The site on this integrase posed a problem of mixed chemistry. It combined a β-strand, an N-terminal loop and part of a helix, with nonpolar side chains interspersed among charged and hydroxyl-bearing ones. A binder had to cover the former without stripping the latter of water and leaving them unpaired.

The target sequence was: MNLPELPGGHRWEITATKSYGYARVVAKIKKGWRTKSEGRSYPDIWGVEEATKRAVNQAHESFMFNPEQVQKRIDAFLDPQLDS

The starting design, a 77-residue minibinder, was: SEAEELLREFLSLFERAATMSPSEFKSEMQRVARRARRVAAKSSGSPSVEVTAKYTDPEDDNPFELTFPLRGARRRQ

Predicted structure:
């Protein structure tokens, strides 16, 4: 399982929760105290590894197509210093 | 990367939690947390992954939650 690389200042936060008859994996992309995007999946349906991959992919796709992040990636492409 | 290996190890424990005693599970999760702290102590810079483990069993009134930051080798593009 590979975590996609993120622009500077961003990080992954992955939470796995299990309760009676219930399990969930939540993947978040965060910057500082803000959550930029979130994905979730259910290990009871997919197994832990596949659920984690699905949650990560969901969060990353949401992050990449978030208008704010799209603009930042365009800006970083045009001016790499912004990505430092 | 080492952060991805730690995450896989944590998720493996999470999946096996139902077959472990509560004390055995807590012991194994503490081991993973100590390793993650050692990895973080060797790194300078912000963590690239934070892992939160939450385990709640309705038949056990002592919910378990552990959050630890992981530092990875985040390279500039």
């Amino acid at each position: 399982m590979n975590l996609p690389e993120l622009p500077g200042g961003h990080r992954w936060e992955i939470t796995a929760t299990k309760s009676y008859g219930y399990a969930r994996v939540v993947a978040k992309i965060k910057k500082g105290w803000r959550t930029k995007s979130e994905g979730r999946s259910y290990p009871d349906i997919w197994g832990v590894e596949e659920a984690t991959k699905r949650a990560v992919n969901q969060a990353h796709e949401s992050f990449m197509f978030n208008p704010e992040q799209v603009q930042k990636r365009i800006d970083a492409f045009l001016d790499p210093q912004l990505d430092s | 990367s080492e952060a991805e290996e730690l995450l896989r190890e944590f998720l493996s424990l999470f999946e096996r939690a139902a077959t472990m005693s509560p004390s055995e599970f807590k012991s194994e999760m503490q081991r993973v947390a100590r390793r993650a702290r050692r990895v973080a102590a060797k790194s300078s810079g912000s963590p690239s992954v934070e892992v939160t483990a939450k385990y709640t069993d309705p038949e056990d009134d002592n919910p378990f939650e552990l959050t630890f930051p992981l530092r990875g080798a985040r390279r500039r593009q």

All structures and all effects of sequence changes were inferred by computation, and none was measured. Each trial was built on and compared with the template, the best design up to that point. The first template was the starting design, which could not be placed reliably on the target.

In trial 1, when R8→M and S48→D were introduced into the binder, predicted binding held steady. The first removed a positive charge from helix 1, and the second added a negative charge to a loop. The complex remained too uncertain for contacts to be assigned, and the template was retained.

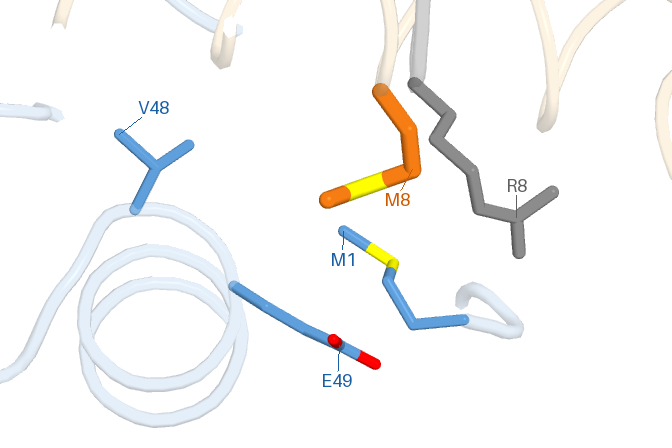
Binder substitution R8→M near target M1, V48 and E49, with the old side chain in gray, the new one in orange and target residues in blue. Each close-up shows one of several predicted models, with close polar atoms joined by dashes; only those that persist from model to model count as bonds in the text.

In trial 2, the binder was changed by A18→T and Q77→H, with no net effect on predicted binding. Neither a small hydroxyl-bearing side chain in helix 1 nor an imidazole at the C-terminus gave a well-defined complex, and both were set aside.

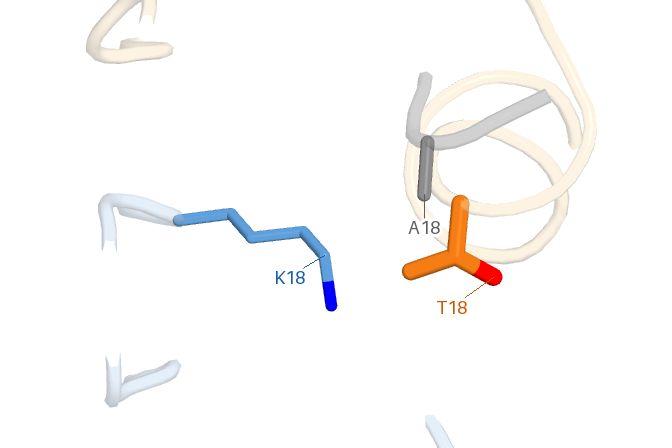
Binder substitution A18→T beside target K18.

In trial 3, following F10→N and E59→N, the target was predicted to be bound less well than by the template. Amides replaced an aromatic ring in helix 1 and a carboxylate in a loop. Losing nonpolar helix surface may have been costly, but there was no dependable pose in which to check this.

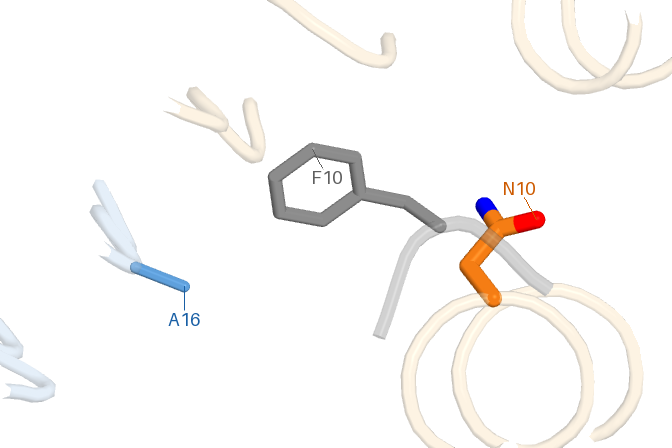
Binder substitution F10→N beside target A16.

In trial 4, introducing V49→W and T56→S loosened predicted binding. Both removed β-branched residues from binder strand 1, which might have made the strand less stable. The binder's placement was again unresolved, so no contact could account for the decline.

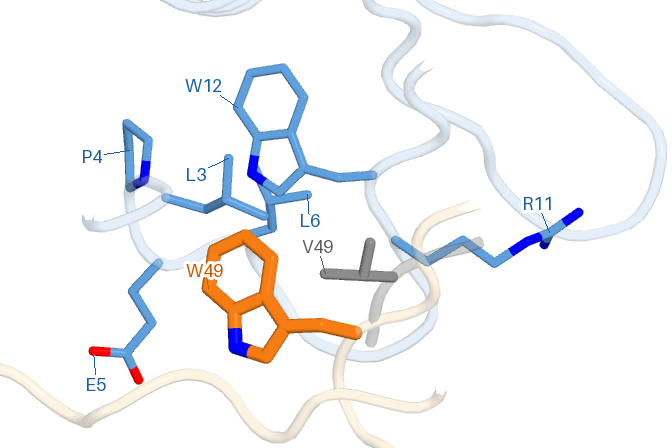
Binder substitution V49→W with target L3, P4, E5, L6, R11 and W12.

In trial 5, the binder received F14→H and A53→S, and predicted binding was impaired. The pair added polarity to helix 1 and strand 1 without settling the binder on the target. The starting design remained the template.

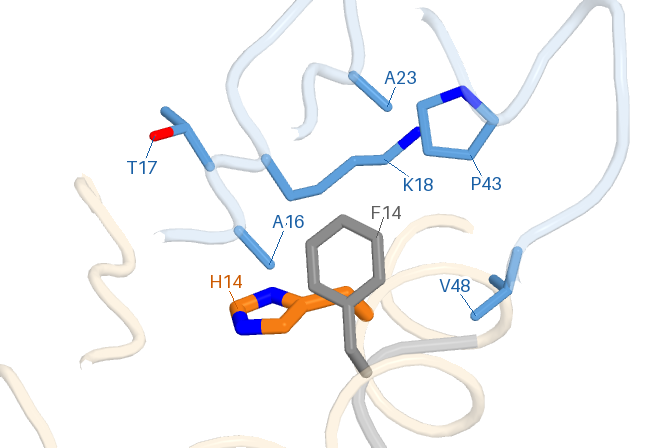
Binder substitution F14→H with target A16, T17, K18, A23, P43 and V48.

In trial 6, after A18→D and E50→I, the target was predicted to be bound better than by the template. A credible complex emerged, in which binder D18, in helix 1, formed a salt bridge with target K18. Binder I50, in strand 1, made backbone hydrogen bonds with target W12 and I14, pairing the two strands. Such bonds do not involve the side chain, so isoleucine may have helped through its preference for an extended backbone, while aspartate supplied a charge that alanine and threonine lacked. Their contributions could not be separated, and both entered the template.

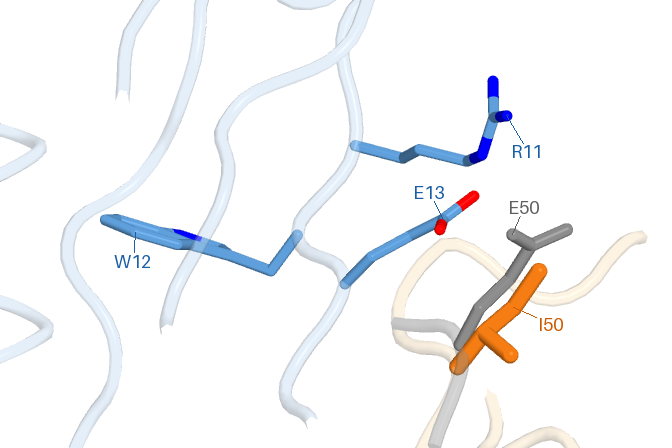
Binder substitution E50→I with target R11, W12 and E13.

In trial 7, when F10→E and F14→M were introduced, predicted binding became much looser. In the template, binder F10 had rested against target A16, and binder F14 had spanned target A16, T17, K18 and V48. Without these helix 1 rings, the pose was no longer reliable. A carboxylate and a flexible thioether were probably poor replacements for broad, rigid nonpolar surfaces.

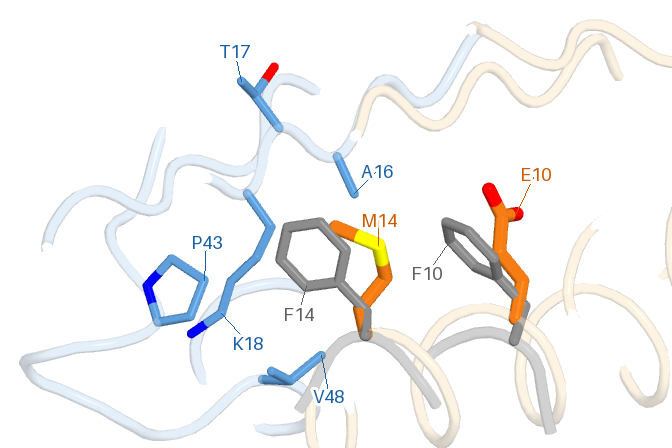
Binder substitutions F14→M and F10→E with target A16, T17, K18, P43 and V48.

In trial 8, the binder was altered by E4→V and D18→F, and a severe impairment of predicted binding followed. Binder E4, early in helix 1, had lain against target N2, and binder D18 had paired with target K18. The variant had no well-defined position on the target. Phenylalanine cannot form a salt bridge, which offered one plausible cause, although the loss of binder E4 may also have mattered.

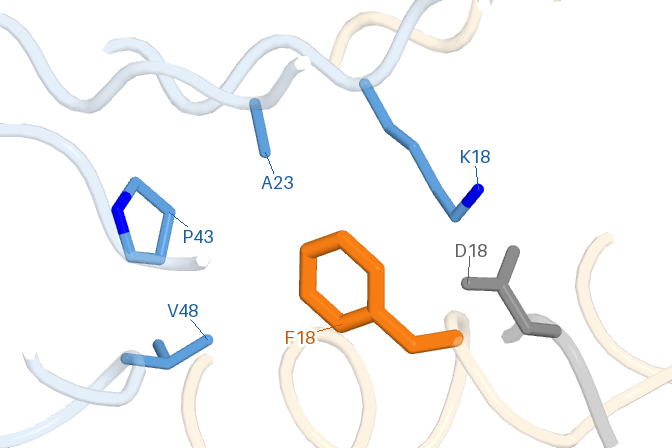
Binder substitution D18→F with target K18, A23, P43 and V48.

In trial 9, following V49→I and D61→G, the target was predicted to be bound far better than by the template. In binder strand 1, V49 had contacted target L3 and W12, whereas I49 contacted only L3. In strand 2, D61 had made no consistent target contact, and G61 merely grazed target Y20. Packing of binder Y55 against target K18 and of binder P58 against target Y20 was lost. The contacts therefore did not explain the gain, which may have reflected a better nonpolar fit or a more relaxed backbone. Both substitutions were carried forward.

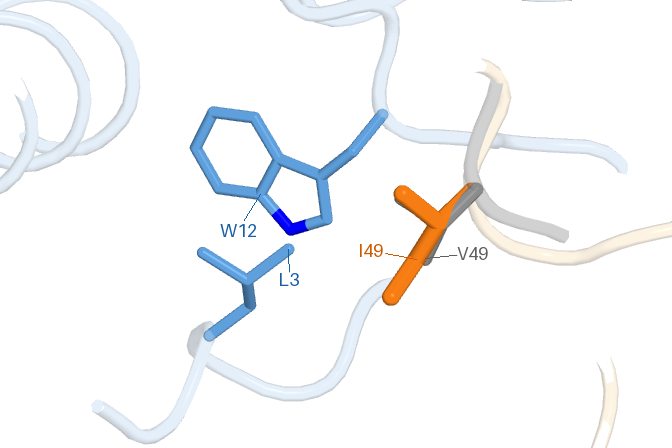
Binder substitution V49→I with target L3 and W12.

In trial 10, introducing L7→V and F14→L loosened predicted binding sharply. Shortening binder residue 7 preserved contact with target M1 but gave up target L3. Binder L14 only brushed target A16 and K18, and no longer met T17 or V48 as the phenyl ring had. Both side chains were still nonpolar, suggesting that helix 1 needed reach and shape as well as hydrophobicity.

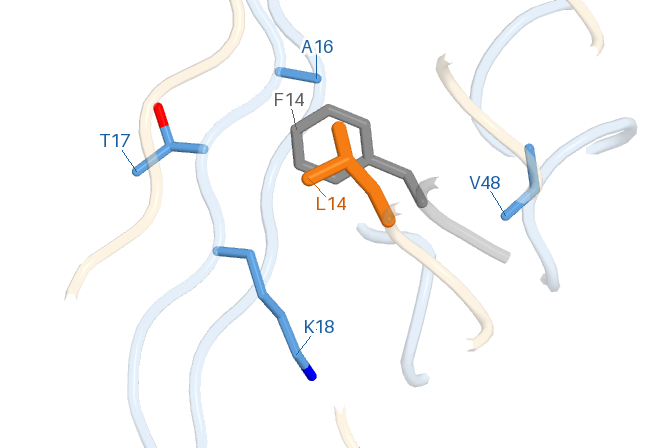
Binder substitution F14→L with target A16, T17, K18 and V48.

In trial 11, the binder was changed by A53→G and K54→E, leaving predicted binding essentially level. Residue 53 of binder strand 1 only skimmed target A16 in either form. Binder E54 kept the lysine's packing against target T15 and T17 and its backbone bonds with A16 and K18, and added a hydrogen bond to T17. Elsewhere, binder R8 gained contact with target M1 and a salt bridge with target E49, and binder Y55 settled against target K18. However, binder F10 and F14 lost target A16 and V48, respectively. The tolerated charge reversal suggested that position 54 acted mainly through its backbone and aliphatic stem. The template was unchanged.

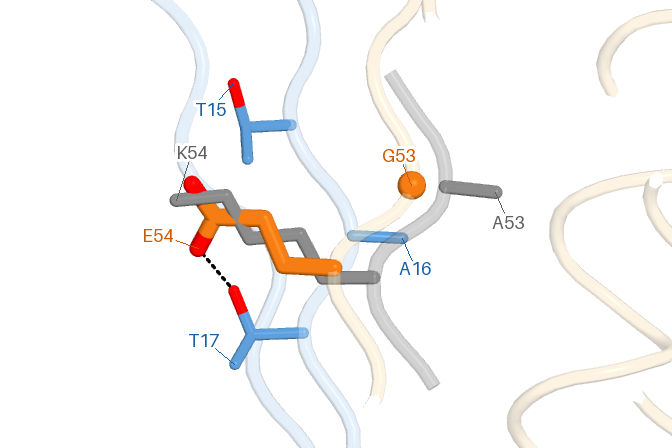
Binder substitutions K54→E and A53→G with target T15, A16 and T17.

In trial 12, after L11→I and Y55→Q, the target was predicted to be bound far less well than by the template. Binder L11, in helix 1, had fitted against V48 and T52 of the target helix, while binder Y55, in strand 1, had only marginal contact with target K18. The variant could not be placed with confidence. Branching nearer the backbone may have spoiled the fit at position 11, or the tyrosine may have supported the binder's own fold.

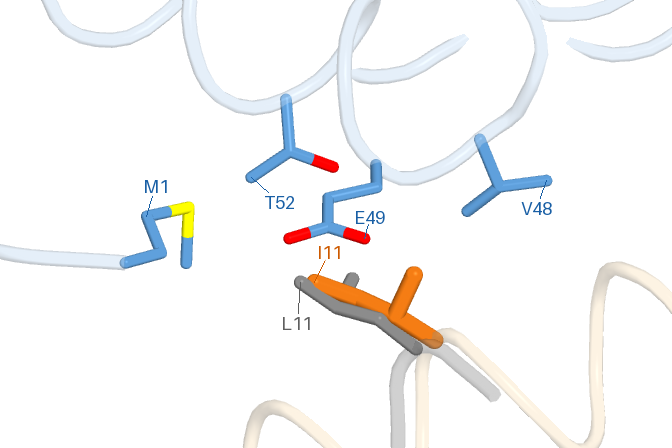
Binder substitution L11→I with target M1, V48, E49 and T52.

In trial 13, when L11→E and I50→M were introduced, predicted binding weakened greatly. The defined pose disappeared, and with it the packing of binder residue 11 against target V48 and T52. Binder I50 had lain against target R11 while pairing with W12 and I14. Burying a carboxylate against the target helix would probably have been costly, and methionine may have held the strand less firmly than isoleucine.

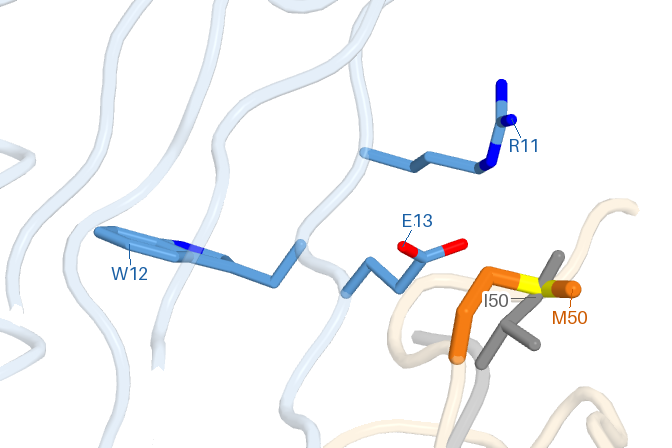
Binder substitution I50→M with target R11, W12 and E13.

In trial 14, the binder received I49→M and D57→F, and predicted binding declined. Binder M49 reached target W12 and I14 in addition to L3, while residue 57, also in strand 1, still scarcely met target Y20. Binder F14 and E15 gained backbone-mediated hydrogen bonds to target K18, and binder Y55 packed against it. However, binder L11 lost target V48, and binder A17 and D18 lost their packing and salt bridge with target K18. The new contacts apparently did not repay the disturbance of helix 1.

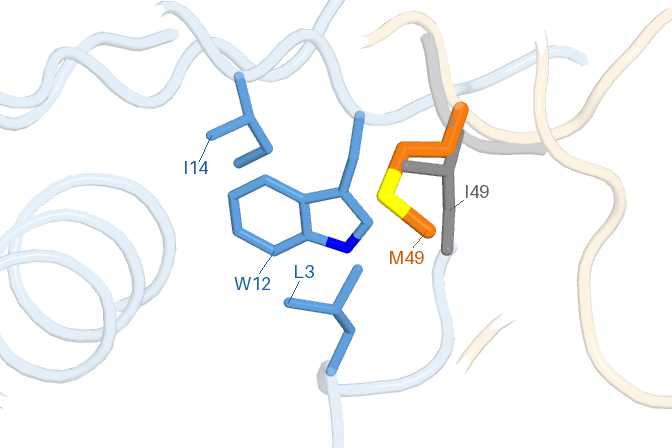
Binder substitution I49→M with target L3, W12 and I14.

In trial 15, following T56→I and G61→M, the target was predicted to be bound much more weakly than by the template. Binder T56, in strand 1, had hydrogen-bonded to target S19 and packed against S19 and Y20. I56 kept the backbone pairing with target K18, but packed against T17 instead and bonded to S19 only through backbone. Binder M61 lost the glycine's faint contact with target Y20, though binder Y55 gained packing against target K18. Loss of the hydroxyl, of glycine's flexibility, or of both could have been responsible.

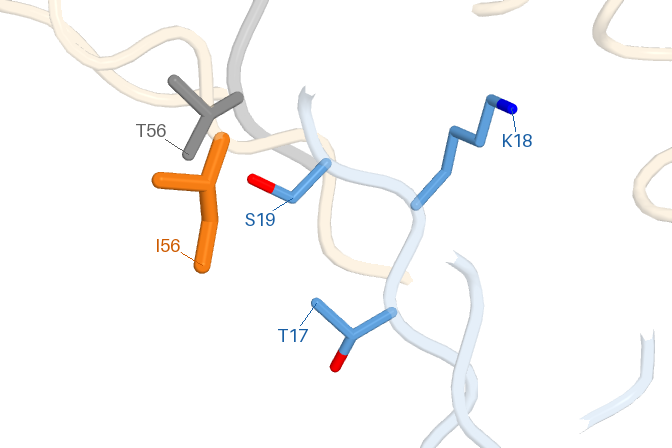
Binder substitution T56→I with target T17, K18 and S19, the old binder laid onto the new pose.

In trial 16, introducing L7→E and S48→M made predicted binding far looser. Binder L7 had covered target M1 and L3, and binder S48, in the loop before strand 1, had made a backbone hydrogen bond with target W12. No trustworthy pose remained. A charge was probably ill suited to that nonpolar patch, and methionine may have crowded the start of the strand pairing.

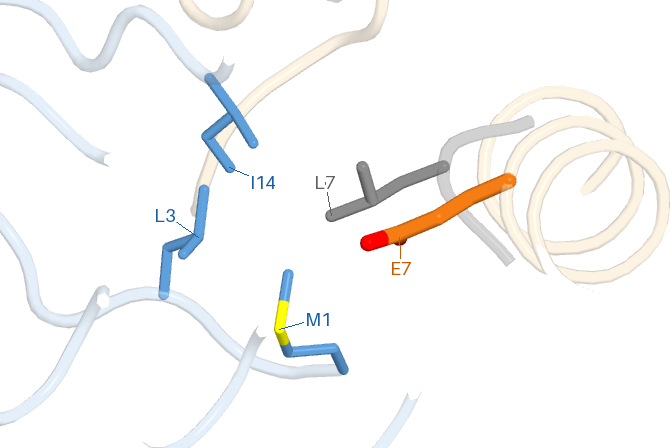
Binder substitution L7→E with target M1, L3 and I14.

In trial 17, the binder was changed by V32→L and S48→A, and predicted binding was enhanced. Residue 32, in binder helix 2, had no persistent target contact in either form, and binder A48 kept the backbone bond with target W12. The gains lay elsewhere, as binder E4, L7 and P47 newly packed against target M1, I14 and L6, respectively. The effect thus seemed indirect, perhaps a small adjustment of the binder's core or loop. Both substitutions were retained.

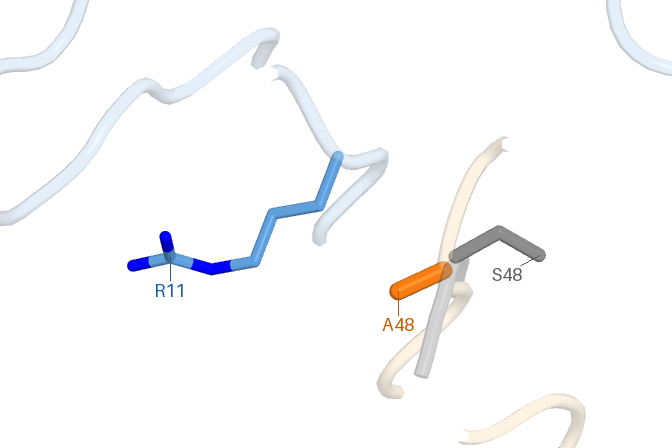
Binder substitution S48→A beside target R11.

The trial 17 design was the best overall, with a confidently modelled interface and far better predicted binding than the start. It carried A18→D, V32→L, S48→A, V49→I, E50→I and D61→G, and its sequence was: SEAEELLREFLSLFERADTMSPSEFKSEMQRLARRARRVAAKSSGSPAIIVTAKYTDPEDGNPFELTFPLRGARRRQ

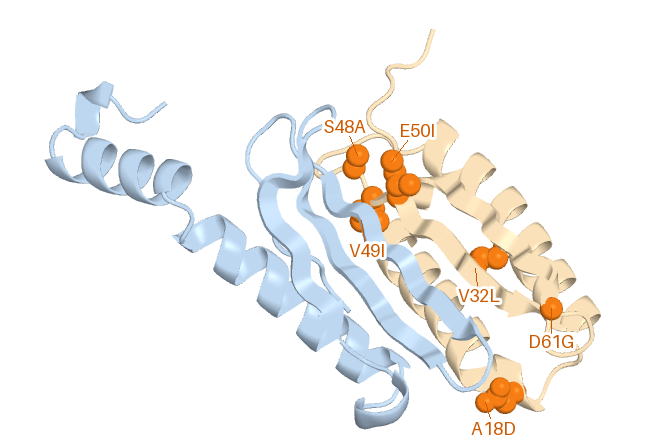
The final complex, with the target in pale blue, the binder in pale orange and side chains that differ from the start as orange spheres.

Because substitutions came in pairs, the preferences at single positions remained inferences. The predictions favored a binder that paired with the target strand from W12 to K18 through the backbone of binder residues 48, 50, 52, 54 and 56. Along this stretch they favored a small residue at 48, isoleucines at 49 and 50, and threonine at 56 for its hydrogen bond to target S19. Position 54 accepted either charge, and glycine was favored at 61.

On binder helix 1, the predictions favored L7 against target M1, L3 and I14, L11 against target V48 and T52, and phenyl rings at 10 and 14 around target A16. Acidic residues bordered this nonpolar face, with binder E4 and E15 bonding to the backbone of target L3 and V48, and binder D18 pairing with target K18. The predictions disfavored pairs that put charged, smaller or differently branched side chains on that face, removed the salt bridge, or gained strand contacts at the expense of helix packing.